The target is a head-tail connector protein from an unclassified Paracoccus.

Target sequence, possibly a single domain: MVQLVDLDEIKAALRIDGDDEDAALELLCEAVSEAVIAYLKSGADAFIEDGEVPSGAVVPNRVKVATIYWIGVLRRNPDNDTEGAFQLGYPPLPVVSMLYQMRDPALA

Starting antibody Fv, numbered sequentially along each chain: VH: QVQLVQSGAEVKKPGSSVKVSCKASGGSFSFDAISWVRQAPGQGLEWMGSIVPIFDVQNYAQKFQGRVTITADESTSTAYMELSSLRSEDTAVYYCARLSLKYFDHWGQGTLVTVSS VL: DIQMTQSPSSVSASVGDRVTITCRASQGIGNMLNWYQQKPGKAPKLLIYAASTLHSGVPSRFSGSGSGTDFTLTISSLQPEDFATYYCQQIPDILTFGQGTKVEIK

This is the structural model for those sequences.
Amino acid sequence: MVQLVDLDEIKAALRIDGDDEDAALELLCEAVSEAVIAYLKSGADAFIEDGEVPSGAVVPNRVKVATIYWIGVLRRNPDNDTEGAFQLGYPPLPVVSMLYQMRDPALA
Amino acid sequence: QVQLVQSGAEVKKPGSSVKVSCKASGGSFSFDAISWVRQAPGQGLEWMGSIVPIFDVQNYAQKFQGRVTITADESTSTAYMELSSLRSEDTAVYYCARLSLKYFDHWGQGTLVTVSS
Amino acid sequence: DIQMTQSPSSVSASVGDRVTITCRASQGIGNMLNWYQQKPGKAPKLLIYAASTLHSGVPSRFSGSGSGTDFTLTISSLQPEDFATYYCQQIPDILTFGQGTKVEIK
Repeated sequence: MVQLVDLDEIKAALRIDGDDEDAALELLCEAVSEAVIAYLKSGADAFIEDGEVPSGAVVPNRVKVATIYWIGVLRRNPDNDTEGAFQLGYPPLPVVSMLYQMRDPALA
Repeated sequence: QVQLVQSGAEVKKPGSSVKVSCKASGGSFSFDAISWVRQAPGQGLEWMGSIVPIFDVQNYAQKFQGRVTITADESTSTAYMELSSLRSEDTAVYYCARLSLKYFDHWGQGTLVTVSS
Repeated sequence: DIQMTQSPSSVSASVGDRVTITCRASQGIGNMLNWYQQKPGKAPKLLIYAASTLHSGVPSRFSGSGSGTDFTLTISSLQPEDFATYYCQQIPDILTFGQGTKVEIK
């Protein structure tokens, strides 16, 4: 399972203390990472190879922030925002606003 | 319930800057996506950019890159939009709006910015 | 970028009339289209999201339909408070609005 951010990055950015939510955050990270990659399509090829982040590849900060934002949405609304949580290939609108310019194949 | 209250109307000279404030209440400001949308007289709505305060991440429409700066102050639950190098065509009403997961669900009352010599 | 074209740019109508406004996307956007109402001097107000879902508190005389590239907002029986400008908004890329349709008193 691919993860675009690690657990420590998630917890730091969302201001989460302690380890009580670690298993839930890992599961969310896997699900959201897959959805972000699906949204980016070939735009993810710059940092994804064979369904993985290659050794030495750098996930762009904007991708990481968008991934963490989406995880935060799901964490805050675990039982009532299934459209955002399980709508693979179409992120929440704030995530769209962060990522839409990367959606076309990157020329760099 | 979420409310967005904006600063008052401004009259500016070409070449100057304007900074409009948008104070939020009744929501979780830090995690909300706050956008700025403007409307020139007799014209349609134009998205300018957004911020997510907890991450301090801004997204700008290409048309405004380099002239617009969107910031937020979590301690006061206030977002700001600063537009520099003003021209007469920047005369517009500037709205802040909260971007929910699917739509703009709350709008400020708008701030008229008039750019005239 | 996805371009949005609204038609007509304005319509003159009487109270009780059925009014139809269309919005066309330059590419398929599924059902990812919203409709807003704006009265003079006021901020826009959400009417419909996901092409056809009425926002809470919106009167049932408003309806939305369509998917893909062609979308319609219908007001089944126009009321005095419905004289306003209506905007579609596509969601999938840059949150662009259509240019608006003004509904005026005949």

All structures and outcomes described here are computed predictions, and none has been measured.

## Step 1: CDR-H3

Heavy K102R + Y103F is predicted to be harmless but brings no gain, so the starting sequence remains the working design. Arginine keeps the lysine's charge and its packing against target E83, and adds a hydrogen bond to the backbone of target A85. Heavy 103 trades a marginal contact with target L93 for packing on E83. Extra contacts need not mean a better design.

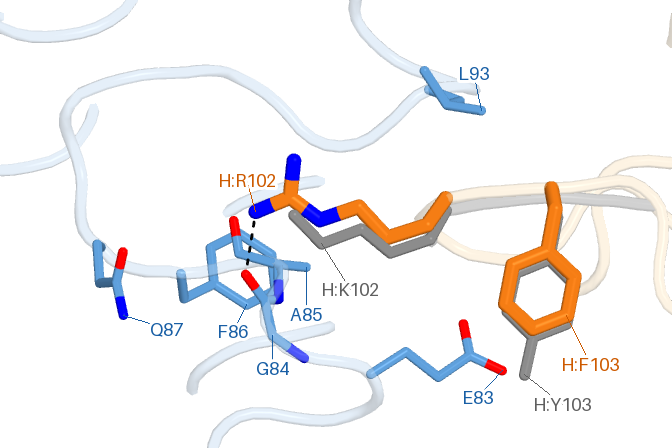
Heavy K102R + Y103F near target E83, A85 and L93, with old side chains gray, new ones orange and target residues blue. Here and below, any dashes link polar atoms that lie close in one sampled model; the description keeps to bonds found in a majority of the models.

## Step 2: CDR-H2

Heavy F55R + Q58R is predicted to destabilize the complex and is dropped. The phenylalanine lies against a hydrophobic, helical patch of target A13, L14, V65, I68 and Y69, of which arginine retains only V65. Heavy 58 keeps its backbone hydrogen bond to target R62, so replacing the nonpolar ring with a charged group is the likelier cause.

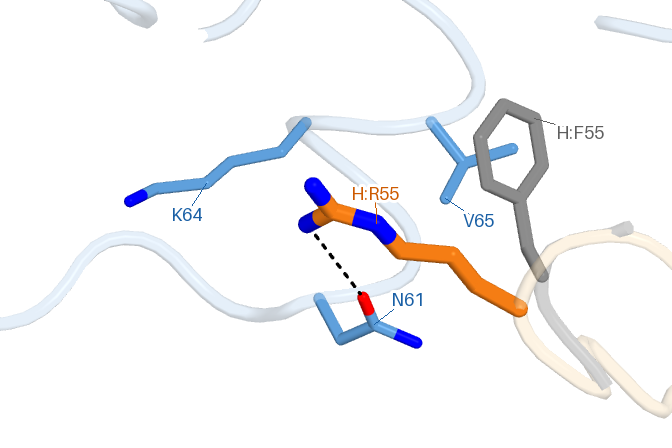
Heavy F55R near target N61, K64 and V65, with the old binder laid onto the new pose.

## Step 3: CDR-L1 and CDR-L3

With light M32F + D93Y, predicted stability is about the same, and the working design stands. Phenylalanine rests on target Y90 as methionine does. At light 93, the aspartate's packing on target Y100 gives way to glancing contacts with Y100 and R103, while heavy K102 loses target E83.

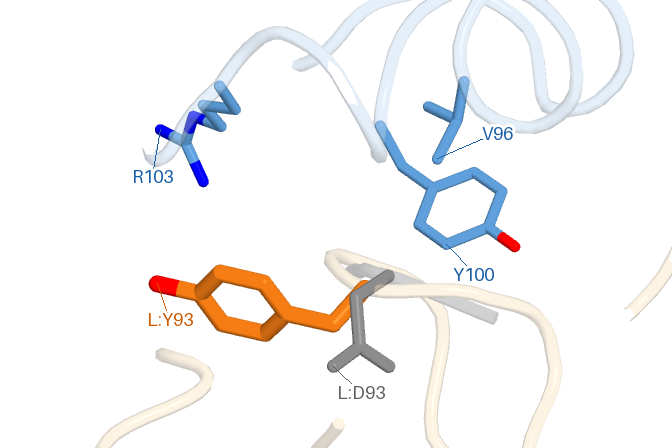
Light D93Y beside target V96, Y100 and R103.

## Step 4: CDR-H2 and CDR-H3

Heavy F55E + L101K is predicted to be very harmful and is discarded. Beforehand, heavy F55 covers the hydrophobic patch, and heavy L101 packs against target V73 and P92 while pairing its backbone with that of target L93. The variant cannot be placed reliably, so its contacts are unknown. Charges at both nonpolar sites are a plausible cause, though their effects cannot be separated.

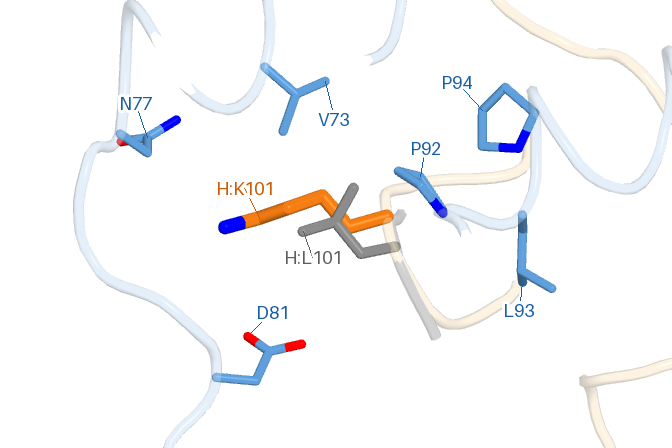
Heavy L101K with target V73, P92, L93 and P94.

## Step 5: CDR-L3

Light I91P + D93I is predicted to be neutral and is not adopted. Proline keeps the contact of light I91 with target L93 but gives up Y90. The isoleucine at light 93 only grazes target V96 and Y100, whereas aspartate packs against Y100. The loop appears to tolerate these losses.

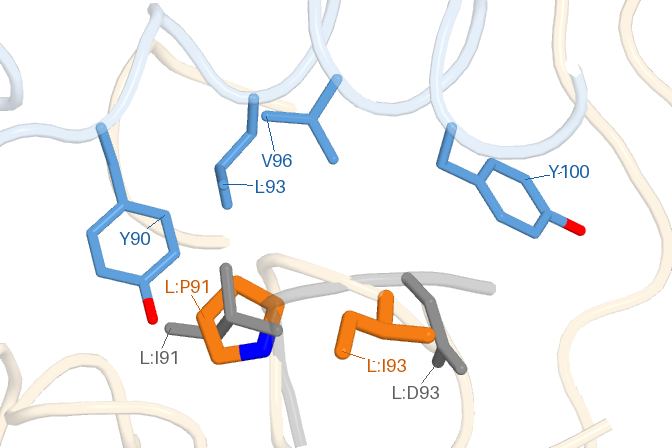
Light I91P + D93I near target Y90, L93, V96 and Y100.

## Step 6: CDR-H3 and CDR-L3

Heavy S100F + light I94G is predicted to stabilize the complex, and the variant becomes the working design. The mutated residues' own contacts do not explain this. Heavy 100 goes from brushing target L93 and P94 to having no consistent partner, and light 94 largely lets go of target Y100.

Elsewhere, heavy framework residue W47 now meets target Y100, and heavy K102 moves from target E83 to Y90, while heavy F31 and L101 lose target L14 and V73, respectively. The benefit may come from the loops settling differently, and neither mutation can be credited alone.

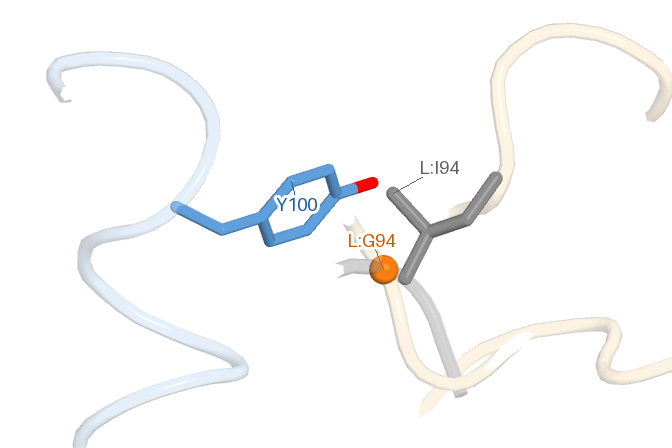
Light I94G next to target Y100.

## Step 7: CDR-H2 and CDR-L3

Heavy V57I + light D93Y is predicted to be neither helpful nor harmful, leaving the working design unchanged. The larger isoleucine reaches target R62 and V65 as well as the valine's partner, M98. Light 93 stays peripheral: aspartate skims target Y100, and tyrosine skims K41, Y100 and R103. Heavy F31 regains target L14, but heavy K102 loses target G84.

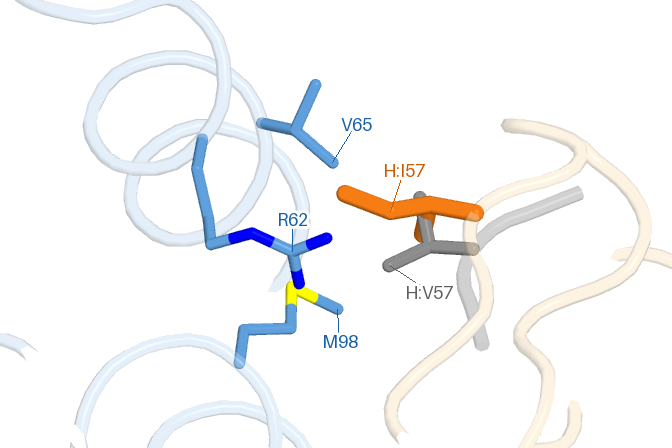
Heavy V57I with target R62, V65 and M98.

## Step 8: CDR-H2 and CDR-L1

Heavy F55Y + light L33D is predicted to destabilize the complex severely and is rejected. Tyrosine keeps target A13 and V65 but loses Y69, and heavy F31 comes away from target Y69, G72 and V73. The hydroxyl may fit this nonpolar patch poorly. Light 33 loses only a faint contact with target Y90, but this position usually faces into the antibody domain, where a charge could disturb the loop.

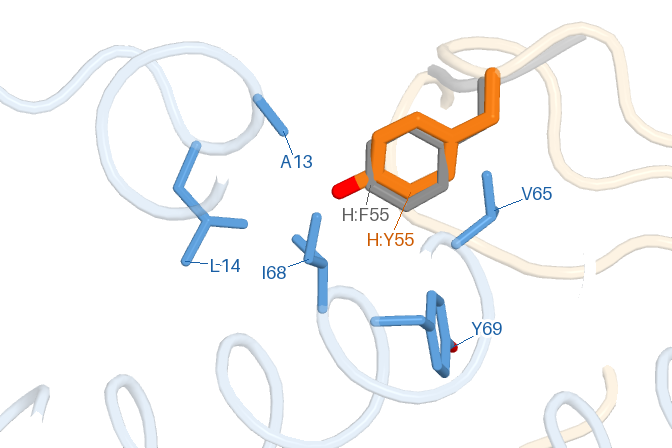
Heavy F55Y among target A13, L14, V65, I68 and Y69.

## Step 9: CDR-H1 and CDR-L3

Heavy F29D + light D93Y is predicted to be helpful, and both mutations enter the working design. Heavy F29 has no lasting target contact, whereas aspartate forms a salt bridge with target R76. Light 93, previously just touching target Y100, now hydrogen-bonds to target R103 and packs against P105, a natural partner for an aromatic ring. The same tyrosine makes only marginal contacts in steps 3 and 7, so its value seems to depend on context, and the gain belongs to the pair.

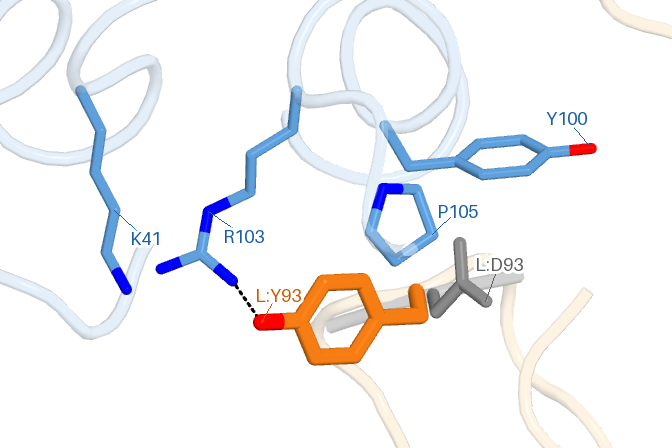
Light D93Y near target K41, Y100, R103 and P105.

## Step 10: CDR-H3 and CDR-L3

Heavy K102Y + light Y93D is predicted to be harmful and is set aside. Heavy K102 packs against target G84 and Y90 and hydrogen-bonds to Q87. Tyrosine instead bonds to the backbone of target A85 and Y90 and lies against those residues, P91 and P92. Restoring aspartate at light 93 forfeits target R103 and P105, a loss that may outweigh the new packing.

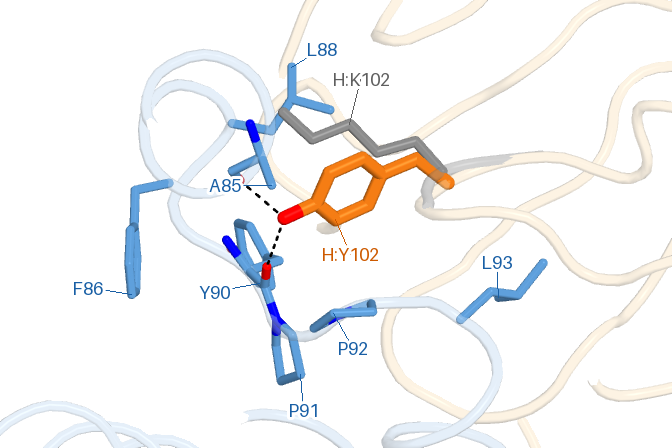
Heavy K102Y beside target A85, Y90, P91 and P92.

## Step 11: CDR-H2 and CDR-L3

Together, heavy F55L + light Y93N are predicted to destabilize the complex, so neither is kept. Leucine holds target V65 and Y69 but not A13, L14 or I68, suggesting that the patch needs breadth as well as hydrophobicity. The short asparagine loses the tyrosine's hydrogen bond to target R103 and its packing on P105. Either loss could account for the result.

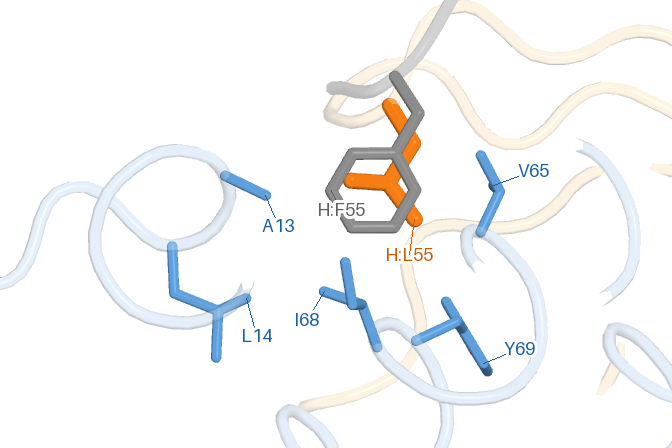
Heavy F55L with target A13, L14, V65, I68 and Y69.

## Step 12: CDR-H3 and CDR-L3

The prediction for heavy K102R + light Y93D is a destabilized complex, and the working design is retained. Arginine exchanges the lysine's bond to target Q87 for bonds to the backbone of G84, Y90 and P91. Light 93 again loses target R103 and P105, and heavy F31 loses target Y69 and G72. Since heavy K102R is tolerated in step 1, albeit in another background, suspicion falls mainly on removing the tyrosine.

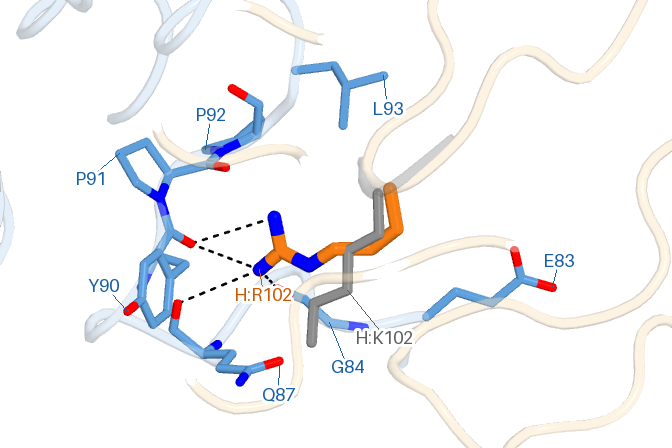
Heavy K102R near target G84, Q87, Y90 and P91.

## Step 13: CDR-H3 and CDR-L1

Heavy K102H + light L33Y is predicted to be harmful and is not carried forward. Histidine contacts target L88 and the Y90 backbone but lacks the lysine's hold on G84 and Q87. Light 33 loses its slight contact with target Y90, and its bulkier ring may crowd the loop. Farther away, hydrogen bonds from heavy F31 to target Y69 and from heavy N59 to target S97 disappear.

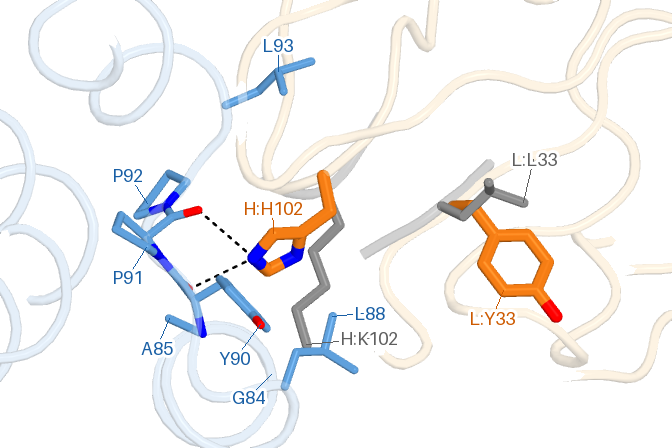
Heavy K102H + light L33Y with target G84, L88 and Y90.

## Step 14: CDR-L1 and CDR-L3

Light M32Q + L95I is predicted to destabilize the complex greatly and is discarded. In the working design, light M32 rests on target Y90 and light L95 on target L93; the variant has no dependable modelled placement. Phenylalanine is tolerated at light 32 in step 3, so glutamine may be too polar, although isoleucine's different branching at light 95 could also be responsible.

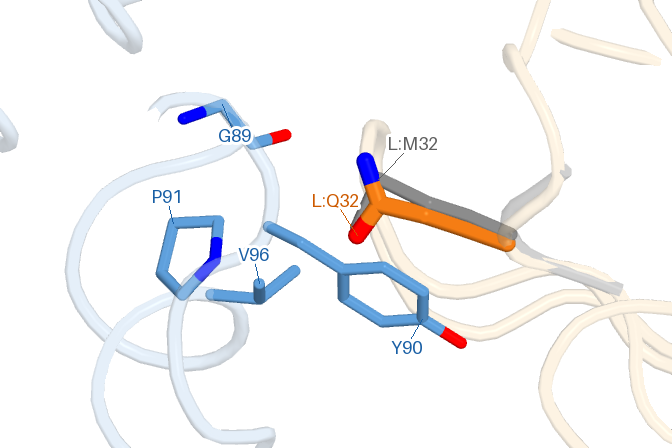
Light M32Q near target G89, Y90 and P91, with the variant laid onto the earlier design's pose.

## Step 15: CDR-H1 and CDR-H2

Heavy D32S + N59D is predicted to be harmful, and the working design stays. Serine gives up faint contacts with target Y69 and R76. At heavy 59, aspartate turns the hydrogen bond with target R62 into a salt bridge and bonds to Y100, but loses the S97 hydrogen bond and M98 packing. Heavy S50, F55 and E74 also lose their links to target S97, L14 and R15, respectively. The new charge pair apparently does not repay these losses.

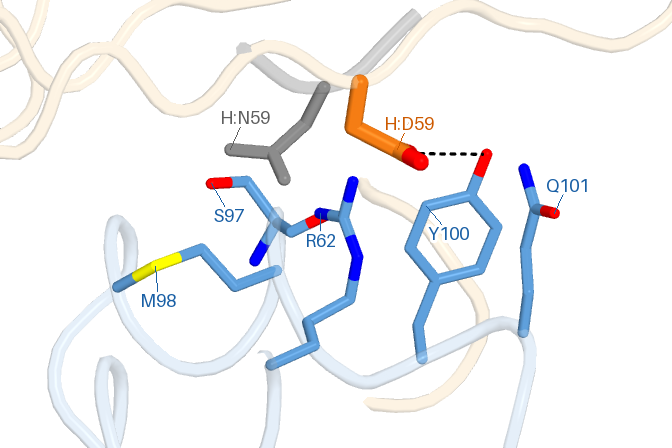
Heavy N59D among target R62, S97, M98 and Y100.

## The final design

The best design carries heavy F29D + S100F and light D93Y + I94G, from steps 6 and 9, and is predicted to form a much more stable complex than the starting antibody.

Final sequence: VH: QVQLVQSGAEVKKPGSSVKVSCKASGGSDSFDAISWVRQAPGQGLEWMGSIVPIFDVQNYAQKFQGRVTITADESTSTAYMELSSLRSEDTAVYYCARLFLKYFDHWGQGTLVTVSS VL: DIQMTQSPSSVSASVGDRVTITCRASQGIGNMLNWYQQKPGKAPKLLIYAASTLHSGVPSRFSGSGSGTDFTLTISSLQPEDFATYYCQQIPYGLTFGQGTKVEIK

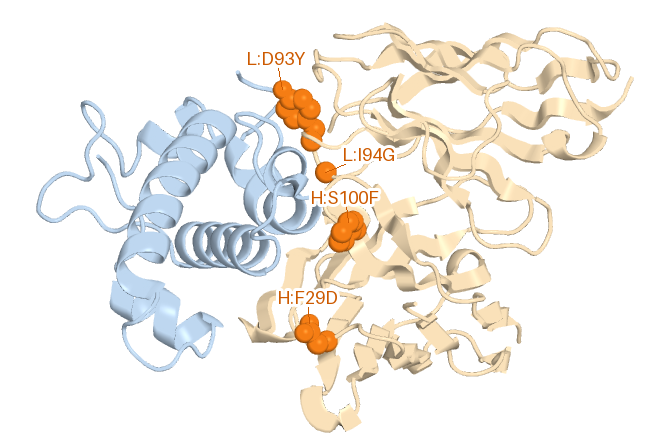
The whole final complex, with the target pale blue, the binder pale orange and side chains that differ from the start as orange spheres.

## What the target wants

The predictions favor nonpolar side chains on two neighboring surfaces. On one, heavy F55 covers target A13, L14, V65, I68 and Y69, while heavy F31 spans target Y69, G72, V73 and R76. On the other, heavy L99 and L101 and light M32, I91 and L95 gather around target Y90, P92, L93 and P94.

Around these, the favored design places an acid at heavy 29 and 74 opposite target R76 and R15, asparagine at heavy 59 for target R62 and S97, and lysine at heavy 102 for target Q87. Tyrosine at light 93 reaches target R103 and P105 when accompanied by heavy D29. Heavy F100 and light G94 are favored as a pair, probably indirectly.

The predictions argue against replacing heavy F55, removing light Y93 once it is engaged, altering light L33, or putting charged or polar groups on the nonpolar surfaces. Each of these cautions rests on paired mutations, with the most repeated support at heavy 55 and light 93.